# Reshaping a nanobody against a Nitrospirota adaptor protein

The target was an adaptor protein from an unclassified Nitrospirota bacterium, possibly just one domain of it. The site combined two helical stretches with a neighbouring loop, offering several aromatic side chains and a few acidic ones.

Target sequence: MPTEITTTGTDTGLDARVIVFNCECHTYQQVIALFCQYIPGMTSSKAFELAWEIDHDGEAVVFAGPLKQAEEIAAKLAGGGLRVAVQ

Starting nanobody: DVQLVESGGGLVQAGGSLRLSCAASGFTFSIYIMYWGRQAPGKGREWVSGIHVDPDSKAYASSVKGRFTISRDNAKNTLYLQMNNLKPEDTALYYCVKDRSDDPDLLGILGGDKYWGQGTQVTVSS

Predicted complex (target, then binder):
Amino acid sequence: MPTEITTTGTDTGLDARVIVFNCECHTYQQVIALFCQYIPGMTSSKAFELAWEIDHDGEAVVFAGPLKQAEEIAAKLAGGGLRVAVQ
Amino acid sequence: DVQLVESGGGLVQAGGSLRLSCAASGFTFSIYIMYWGRQAPGKGREWVSGIHVDPDSKAYASSVKGRFTISRDNAKNTLYLQMNNLKPEDTALYYCVKDRSDDPDLLGILGGDKYWGQGTQVTVSS
């Protein structure tokens, strides 16, 4: 019984999110540098706020946007040793 | 050798303001991220605010954002917390906090042991 649910995907309206988790493996300086280097539009002040959030809440969303871009960012952050997911 | 001496606490009515100070010595203050923490009666310690070595980069717990302002004067080795629009739930012993490591950036996500001062009491009456 071929039932295929073809849903009109929300193309540009479904942002992917890059999530970074606390991993007890980086200093604030290391995290700020990685965020500023690889996340478009990142400032050091915002990066510090995100690092604070990760440290105290366990995770933070550091980027939201097109899936391909989110995957590229996540790969670079993971290459720096961060625990990262794309959702 | 590390010493953190908090001052400026006291009794204040709800809606009032206090400015806390932390005199730091025994380490190179200007190259460390610094924090304020607090402990309310019968509760665990919680983080209140942090400030980067760049004084314009600051973070706050959601419960104090918009009411508290952290700042530092690197020339005087002093950390500050301006507390405005105080509420009874802000009643706590307030601590100046530094990472125990000598590594200037090792007060962070990995969380090491911390130096906490003796604290300064803030009591907010209704």

Residues are numbered sequentially along each chain, not by an antibody scheme. Every structure and every effect on binding described here was calculated, not measured. Each design was made from, and compared with, the best one so far, called the reference. Mutated residues always belong to the nanobody, and the residues they touch belong to the target.

## CDR2, CDR3 and the target's helices

The first design changed His52 to Asp in CDR2 and Leu110 to Met in CDR3. His52 had rested against the target's Phe48, and Leu110 against Glu24. The pair was predicted to strengthen binding and became the reference.

Asp52 kept the Phe48 contact. Met110 reached Tyr28, Val31, Ala51, Ile54 and Asp55, and formed a backbone hydrogen bond with His26, while the nanobody's Trp47 lost its hydrogen bond to target His56. Flexible, nonpolar methionine plausibly suited this largely hydrophobic pocket, though neither mutation was tested alone.

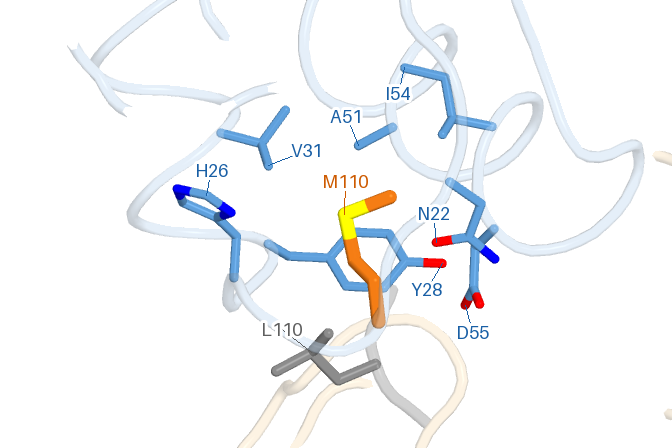
Leu110 to Met near target His26, Tyr28, Val31 and Asp55, with the old side chain gray, the new one orange and target residues blue. Throughout, dashed lines are the polar contacts of just the one model drawn; only those that persist from model to model count as bonds in the text.

Ile51 to Pro came with Ile109 to Phe. Ile51 had only grazed Phe48, and Ile109 now lay against Glu24. The calculation strongly disfavored the design and found no reliable binding arrangement. Proline may have distorted the CDR2 backbone, or phenylalanine may have crowded the target's loop.

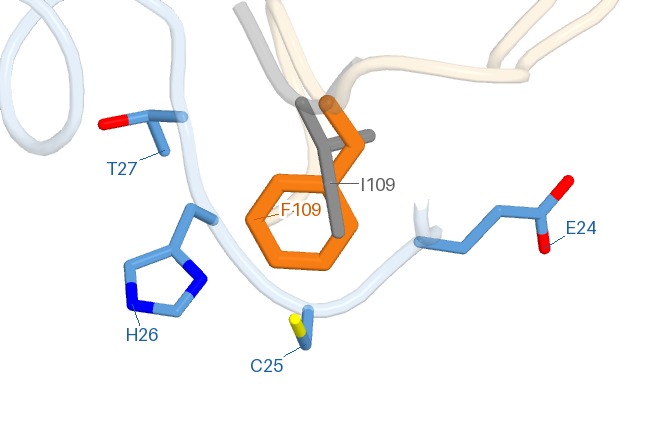
Ile109 to Phe beside target Glu24, Cys25, His26 and Thr27.

Met110 to Arg replaced the side chain in the pocket around Tyr28 and Val31. The predicted effect was negative. Arg110 made no lasting contact, the nanobody shifted, and the backbone hydrogen bonds from its Gly108 to target Tyr28 and its Gly111 to target Asp55 disappeared. The pocket probably could not accommodate a positive charge, even with Asp55 nearby.

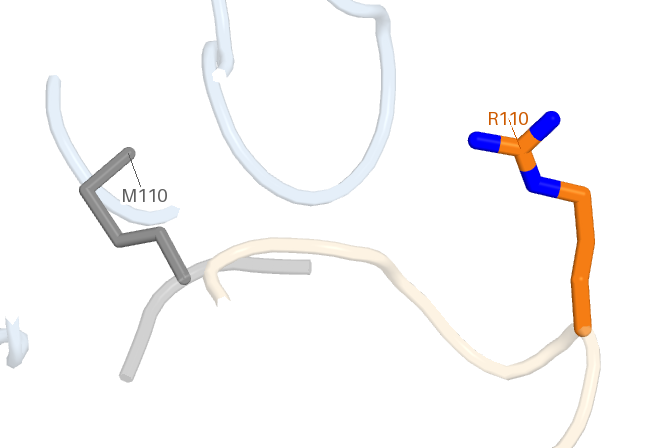
Met110 to Arg, with the old binder laid onto the new pose.

Ser57 to Thr was paired with Gly111 to Asp. The serine had touched Phe48, and the glycine backbone had bonded to Asp55. This was predicted to be very harmful, and the complex could not be modelled with confidence. Threonine added a branch beside an aromatic ring, while aspartate may have brought like charges together.

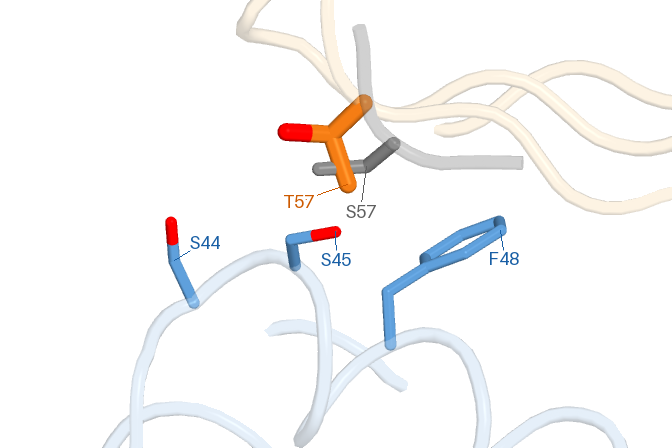
Ser57 to Thr near target Ser44, Ser45 and Phe48.

Ser57 to Val changed the same Phe48 neighbour on its own. The design was predicted to bind much worse, again without a trustworthy pose. One small, branched side chain was enough, suggesting that this position had little spare room.

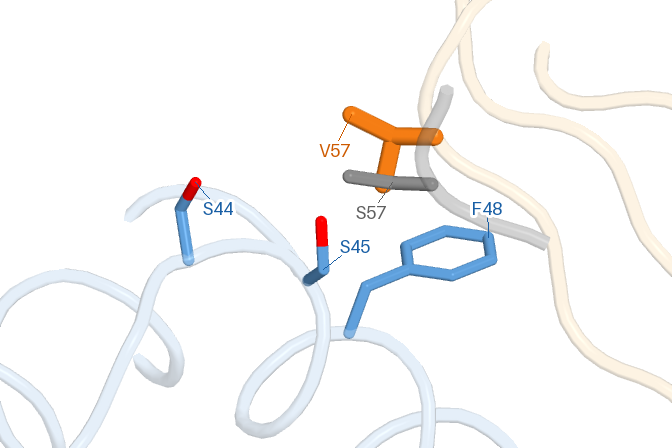
Ser57 to Val near target Ser44, Ser45 and Phe48.

Ile109 to Val and Gly111 to Ala altered the residues flanking Met110, which had contacted Glu24 and Asp55 respectively. The calculation disfavored them. Val109 merely brushed His26 and Thr27, and Ala111 lay against Glu24 without the Asp55 hydrogen bond. Losing glycine's backbone freedom may have reshaped the loop, although the valine could also have contributed.

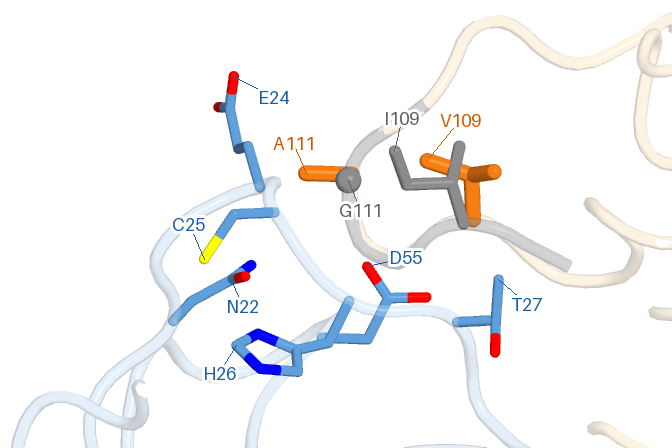
Ile109 to Val and Gly111 to Ala, with target Asn22, Glu24 to Thr27, and Asp55.

Gly50 to Met and Ser57 to Trp enlarged two CDR2 residues. Gly50 had skimmed Phe48 and Trp52, and Ser57 had met Phe48. The predicted effect was strongly negative, with no dependable pose. The added bulk probably kept the nanobody from settling against the helix.

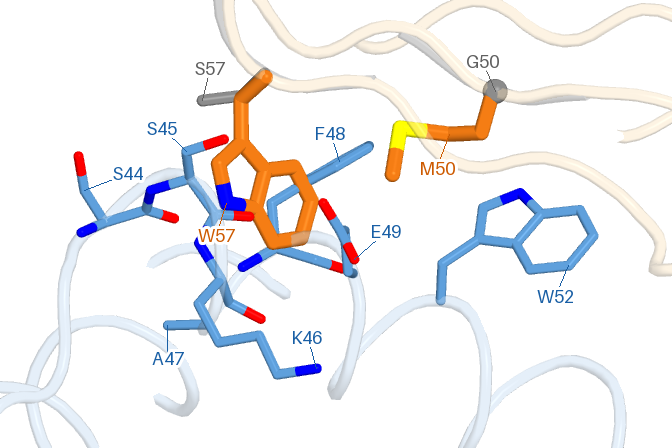
Ser57 to Trp and Gly50 to Met, laid onto the earlier design's pose beside target Ser44 to Glu49 and Trp52.

## The aromatic face and the neighbouring loop

Tyr35 to Gly in CDR1 was combined with Ile51 to Ser. Tyr35 had leaned on the target's Trp52 and His56, while Ile51 had been marginal to Phe48. The combination was predicted to weaken binding.

Gly35 hardly reached Trp52, and Ser51 remained peripheral. Elsewhere, nanobody Ile33 met target Trp52, Trp47 hydrogen-bonded to target Asp57, and Lys114 formed a salt bridge with target Asp55. These gains apparently could not make up for the missing ring, the missing isoleucine or both.

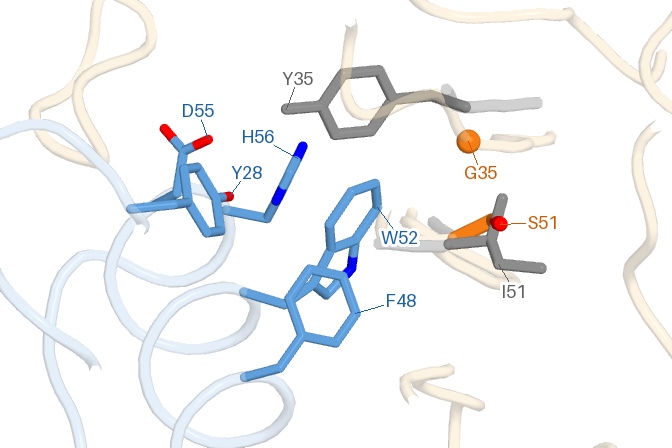
Tyr35 to Gly and Ile51 to Ser, with target Tyr28, Phe48, Trp52, Asp55 and His56.

Ile51 to Tyr put a ring at the position that had just grazed Phe48. It was predicted to be very harmful, leaving the docking uncertain. So slight a contact explained little. This residue usually points into a nanobody's core, so tyrosine may have disturbed the support for CDR2.

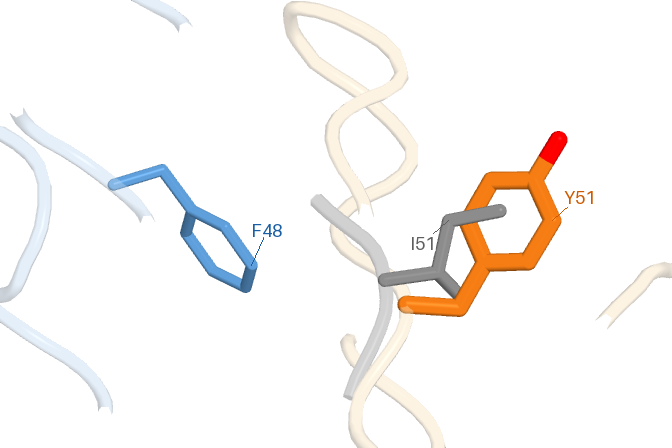
Ile51 to Tyr near target Phe48.

Ser57 to Gly and Ile109 to Arg replaced residues that had touched Phe48 and Glu24 respectively. The design was predicted to bind much better and became the reference.

Gly57 only skimmed Ser45 and Phe48, Arg109 only skimmed Glu24, His26 and Thr27, and Met110 lost its contact with Ile54. The contacts therefore did not explain the gain. Glycine may have relieved crowding, consistent with the larger residues tried there, and arginine may have suited the acidic Glu24, but their effects were not separated.

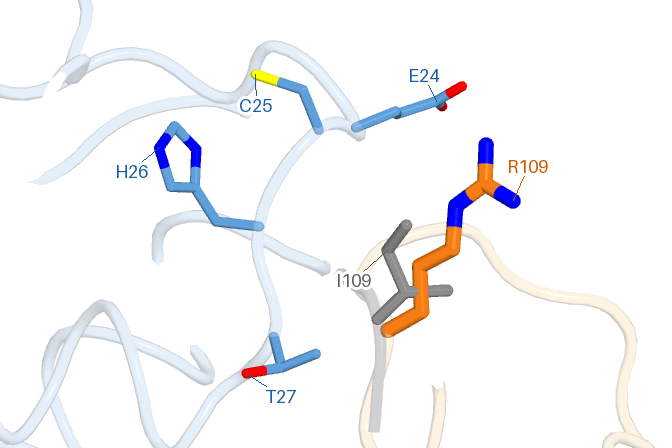
Ile109 to Arg beside target Glu24, Cys25, His26 and Thr27.

Tyr35 to Trp enlarged a ring that, in this reference, rested against His56. The predicted effect was positive, and the mutation was carried forward. Trp35 contacted the target's Tyr28 instead. The broader indole probably reached across to an aromatic partner that tyrosine had not engaged.

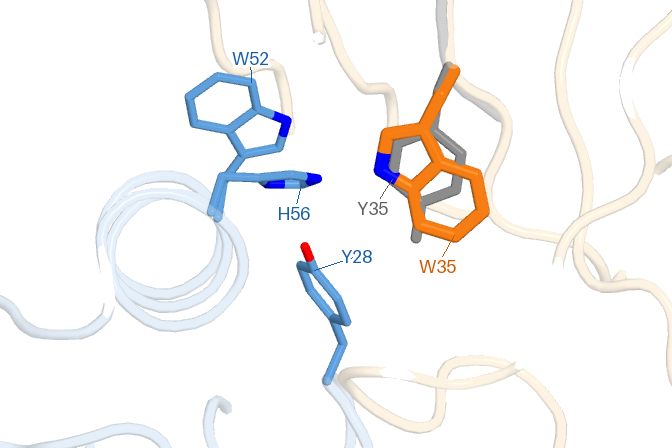
Tyr35 to Trp among target Tyr28, Trp52 and His56.

## Around the target's Phe48 and Tyr28

Ile51 to Glu introduced a charge at the fringe of Phe48. The calculation strongly disfavored it. Glu51 touched Phe48 just as lightly, so the cause probably lay within the nanobody. Every design that replaced Ile51 had fared worse, as expected if its size and hydrophobicity supported the fold.

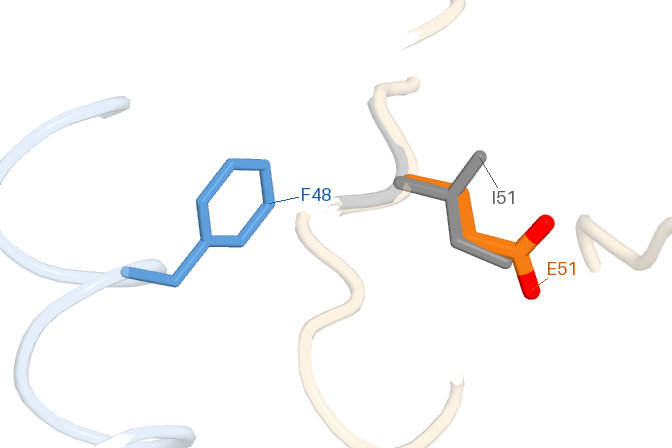
Ile51 to Glu near target Phe48.

Asp52 to Phe exchanged a small acidic neighbour of Phe48 for a ring. This was predicted to weaken binding greatly. Phe52 reached Gln29 and Ile32 as well as Phe48, but the nanobody's Trp35 lost its hold on Tyr28. The new contacts seemingly came at the expense of a more valuable fit.

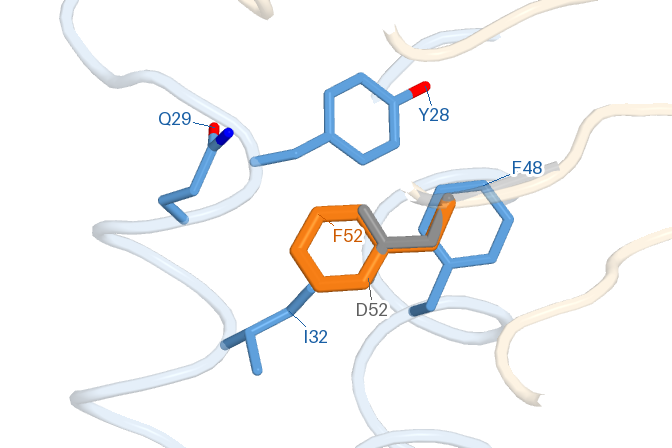
Asp52 to Phe among target Tyr28, Gln29, Ile32 and Phe48.

Asp56 to Glu accompanied Gly108 to Val. Asp56 had lain at the edge of Ser45, and the Gly108 backbone had bonded to that of Tyr28. The pair was predicted to be very harmful.

Glu56 stayed peripheral, Val108 kept the hydrogen bond and added side-chain contact with Tyr28, and nanobody Leu107 gained contacts with Thr27 and Gln29. Nothing in those contacts accounted for the decline, though valine might have strained a turn suited to glycine.

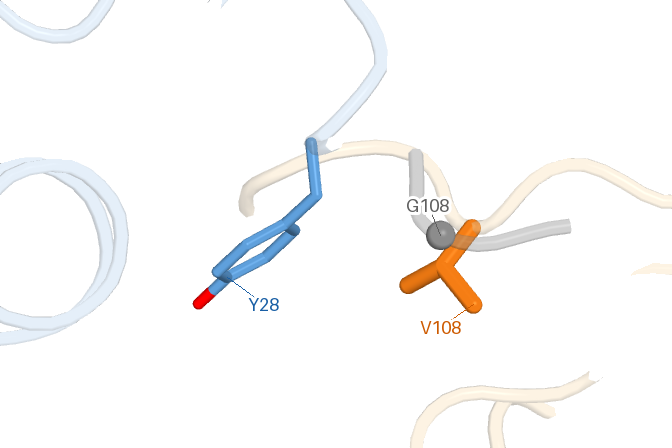
Gly108 to Val beside target Tyr28.

Trp35 to Gln was tried with Lys58 to Gly. Trp35 had pressed against Tyr28, and Lys58 had brushed Phe48 and Glu49. The design was predicted to bind much worse.

Gln35 hydrogen-bonded to target Trp52 and His56, nanobody Trp47 regained its bond to His56, and Gly58 only grazed Glu49. Polar bonds may have been a poor exchange for aromatic packing, and removing a positive charge near Glu49 may also have hurt.

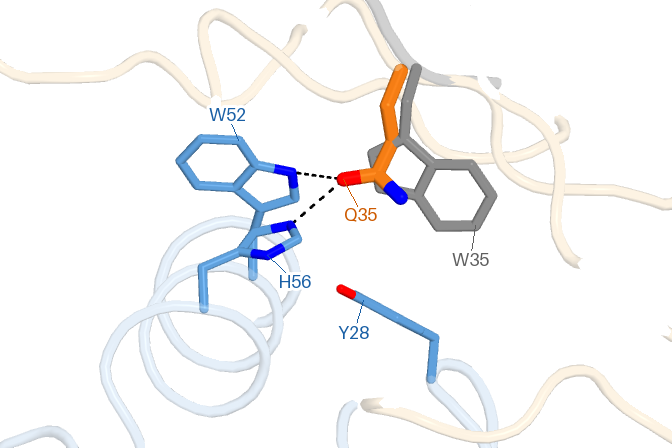
Trp35 to Gln among target Tyr28, Trp52 and His56.

Gly50 to Ala and Leu107 to Phe changed residues with only glancing contacts, the former with Phe48 and Trp52 and the latter with Thr27. The predicted effect was strongly negative. Ala50 pressed against both rings, nanobody Ala59 lost contact with Phe48, and Phe107 stayed marginal. Even a methyl group may have wedged the surfaces apart, although Phe107 could not be ruled out.

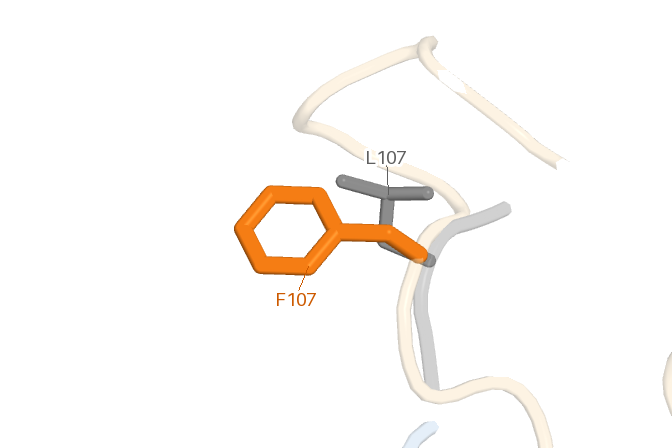
Leu107 to Phe, with no target residue close enough to be drawn.

Gly50 to Lys and Gly108 to Phe replaced the glycine skimming Phe48 and Trp52 and the one bonded to Tyr28. The calculation strongly disfavored the design and yielded no credible complex. Either large side chain could have obstructed the close approach that glycine allowed.

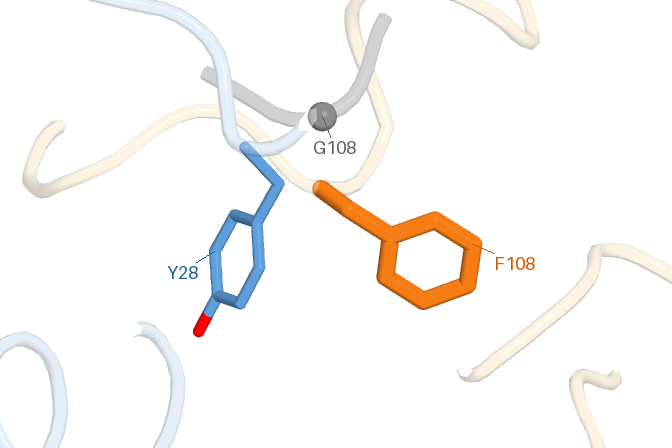
Gly108 to Phe beside target Tyr28.

## What this target wants

The best design carried Tyr35 to Trp, His52 to Asp, Ser57 to Gly, Ile109 to Arg and Leu110 to Met. It was predicted to bind much better than the starting nanobody, with a confidently modelled interface.

Its sequence: DVQLVESGGGLVQAGGSLRLSCAASGFTFSIYIMWWGRQAPGKGREWVSGIDVDPDGKAYASSVKGRFTISRDNAKNTLYLQMNNLKPEDTALYYCVKDRSDDPDLLGRMGGDKYWGQGTQVTVSS

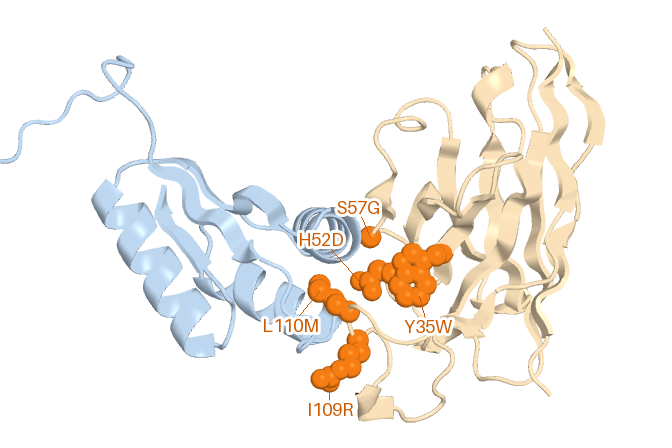
The final complex, with the target pale blue, the binder pale orange and side chains that differ from the start as orange spheres.

The predictions favored covering the target's aromatic residues with nonpolar side chains. Nanobody Ile33 and Trp35 met Tyr28, Ile33 and Ala59 met Phe48, and Trp47 and Ala59 met Trp52. In CDR3, they favored flexible, uncharged Met110 in the pocket by target Val31 and Ala51. Backbone hydrogen bonds from nanobody Gly108, Met110 and Gly111 to target Tyr28, His26 and Asp55 held that loop in place.

Near the target's Phe48, the predictions favored compact residues: glycine at nanobody positions 50 and 57, and aspartate over phenylalanine at 52. They also favored keeping Ile51, and accepted arginine at 109 near the acidic loop. They argued against a positive charge at 110, giving up the ring at 35, and enlarging the interface glycines, although those glycines were only ever replaced alongside another mutation. Extra contacts alone were a poor guide, since several designs gained them and were still predicted to bind worse.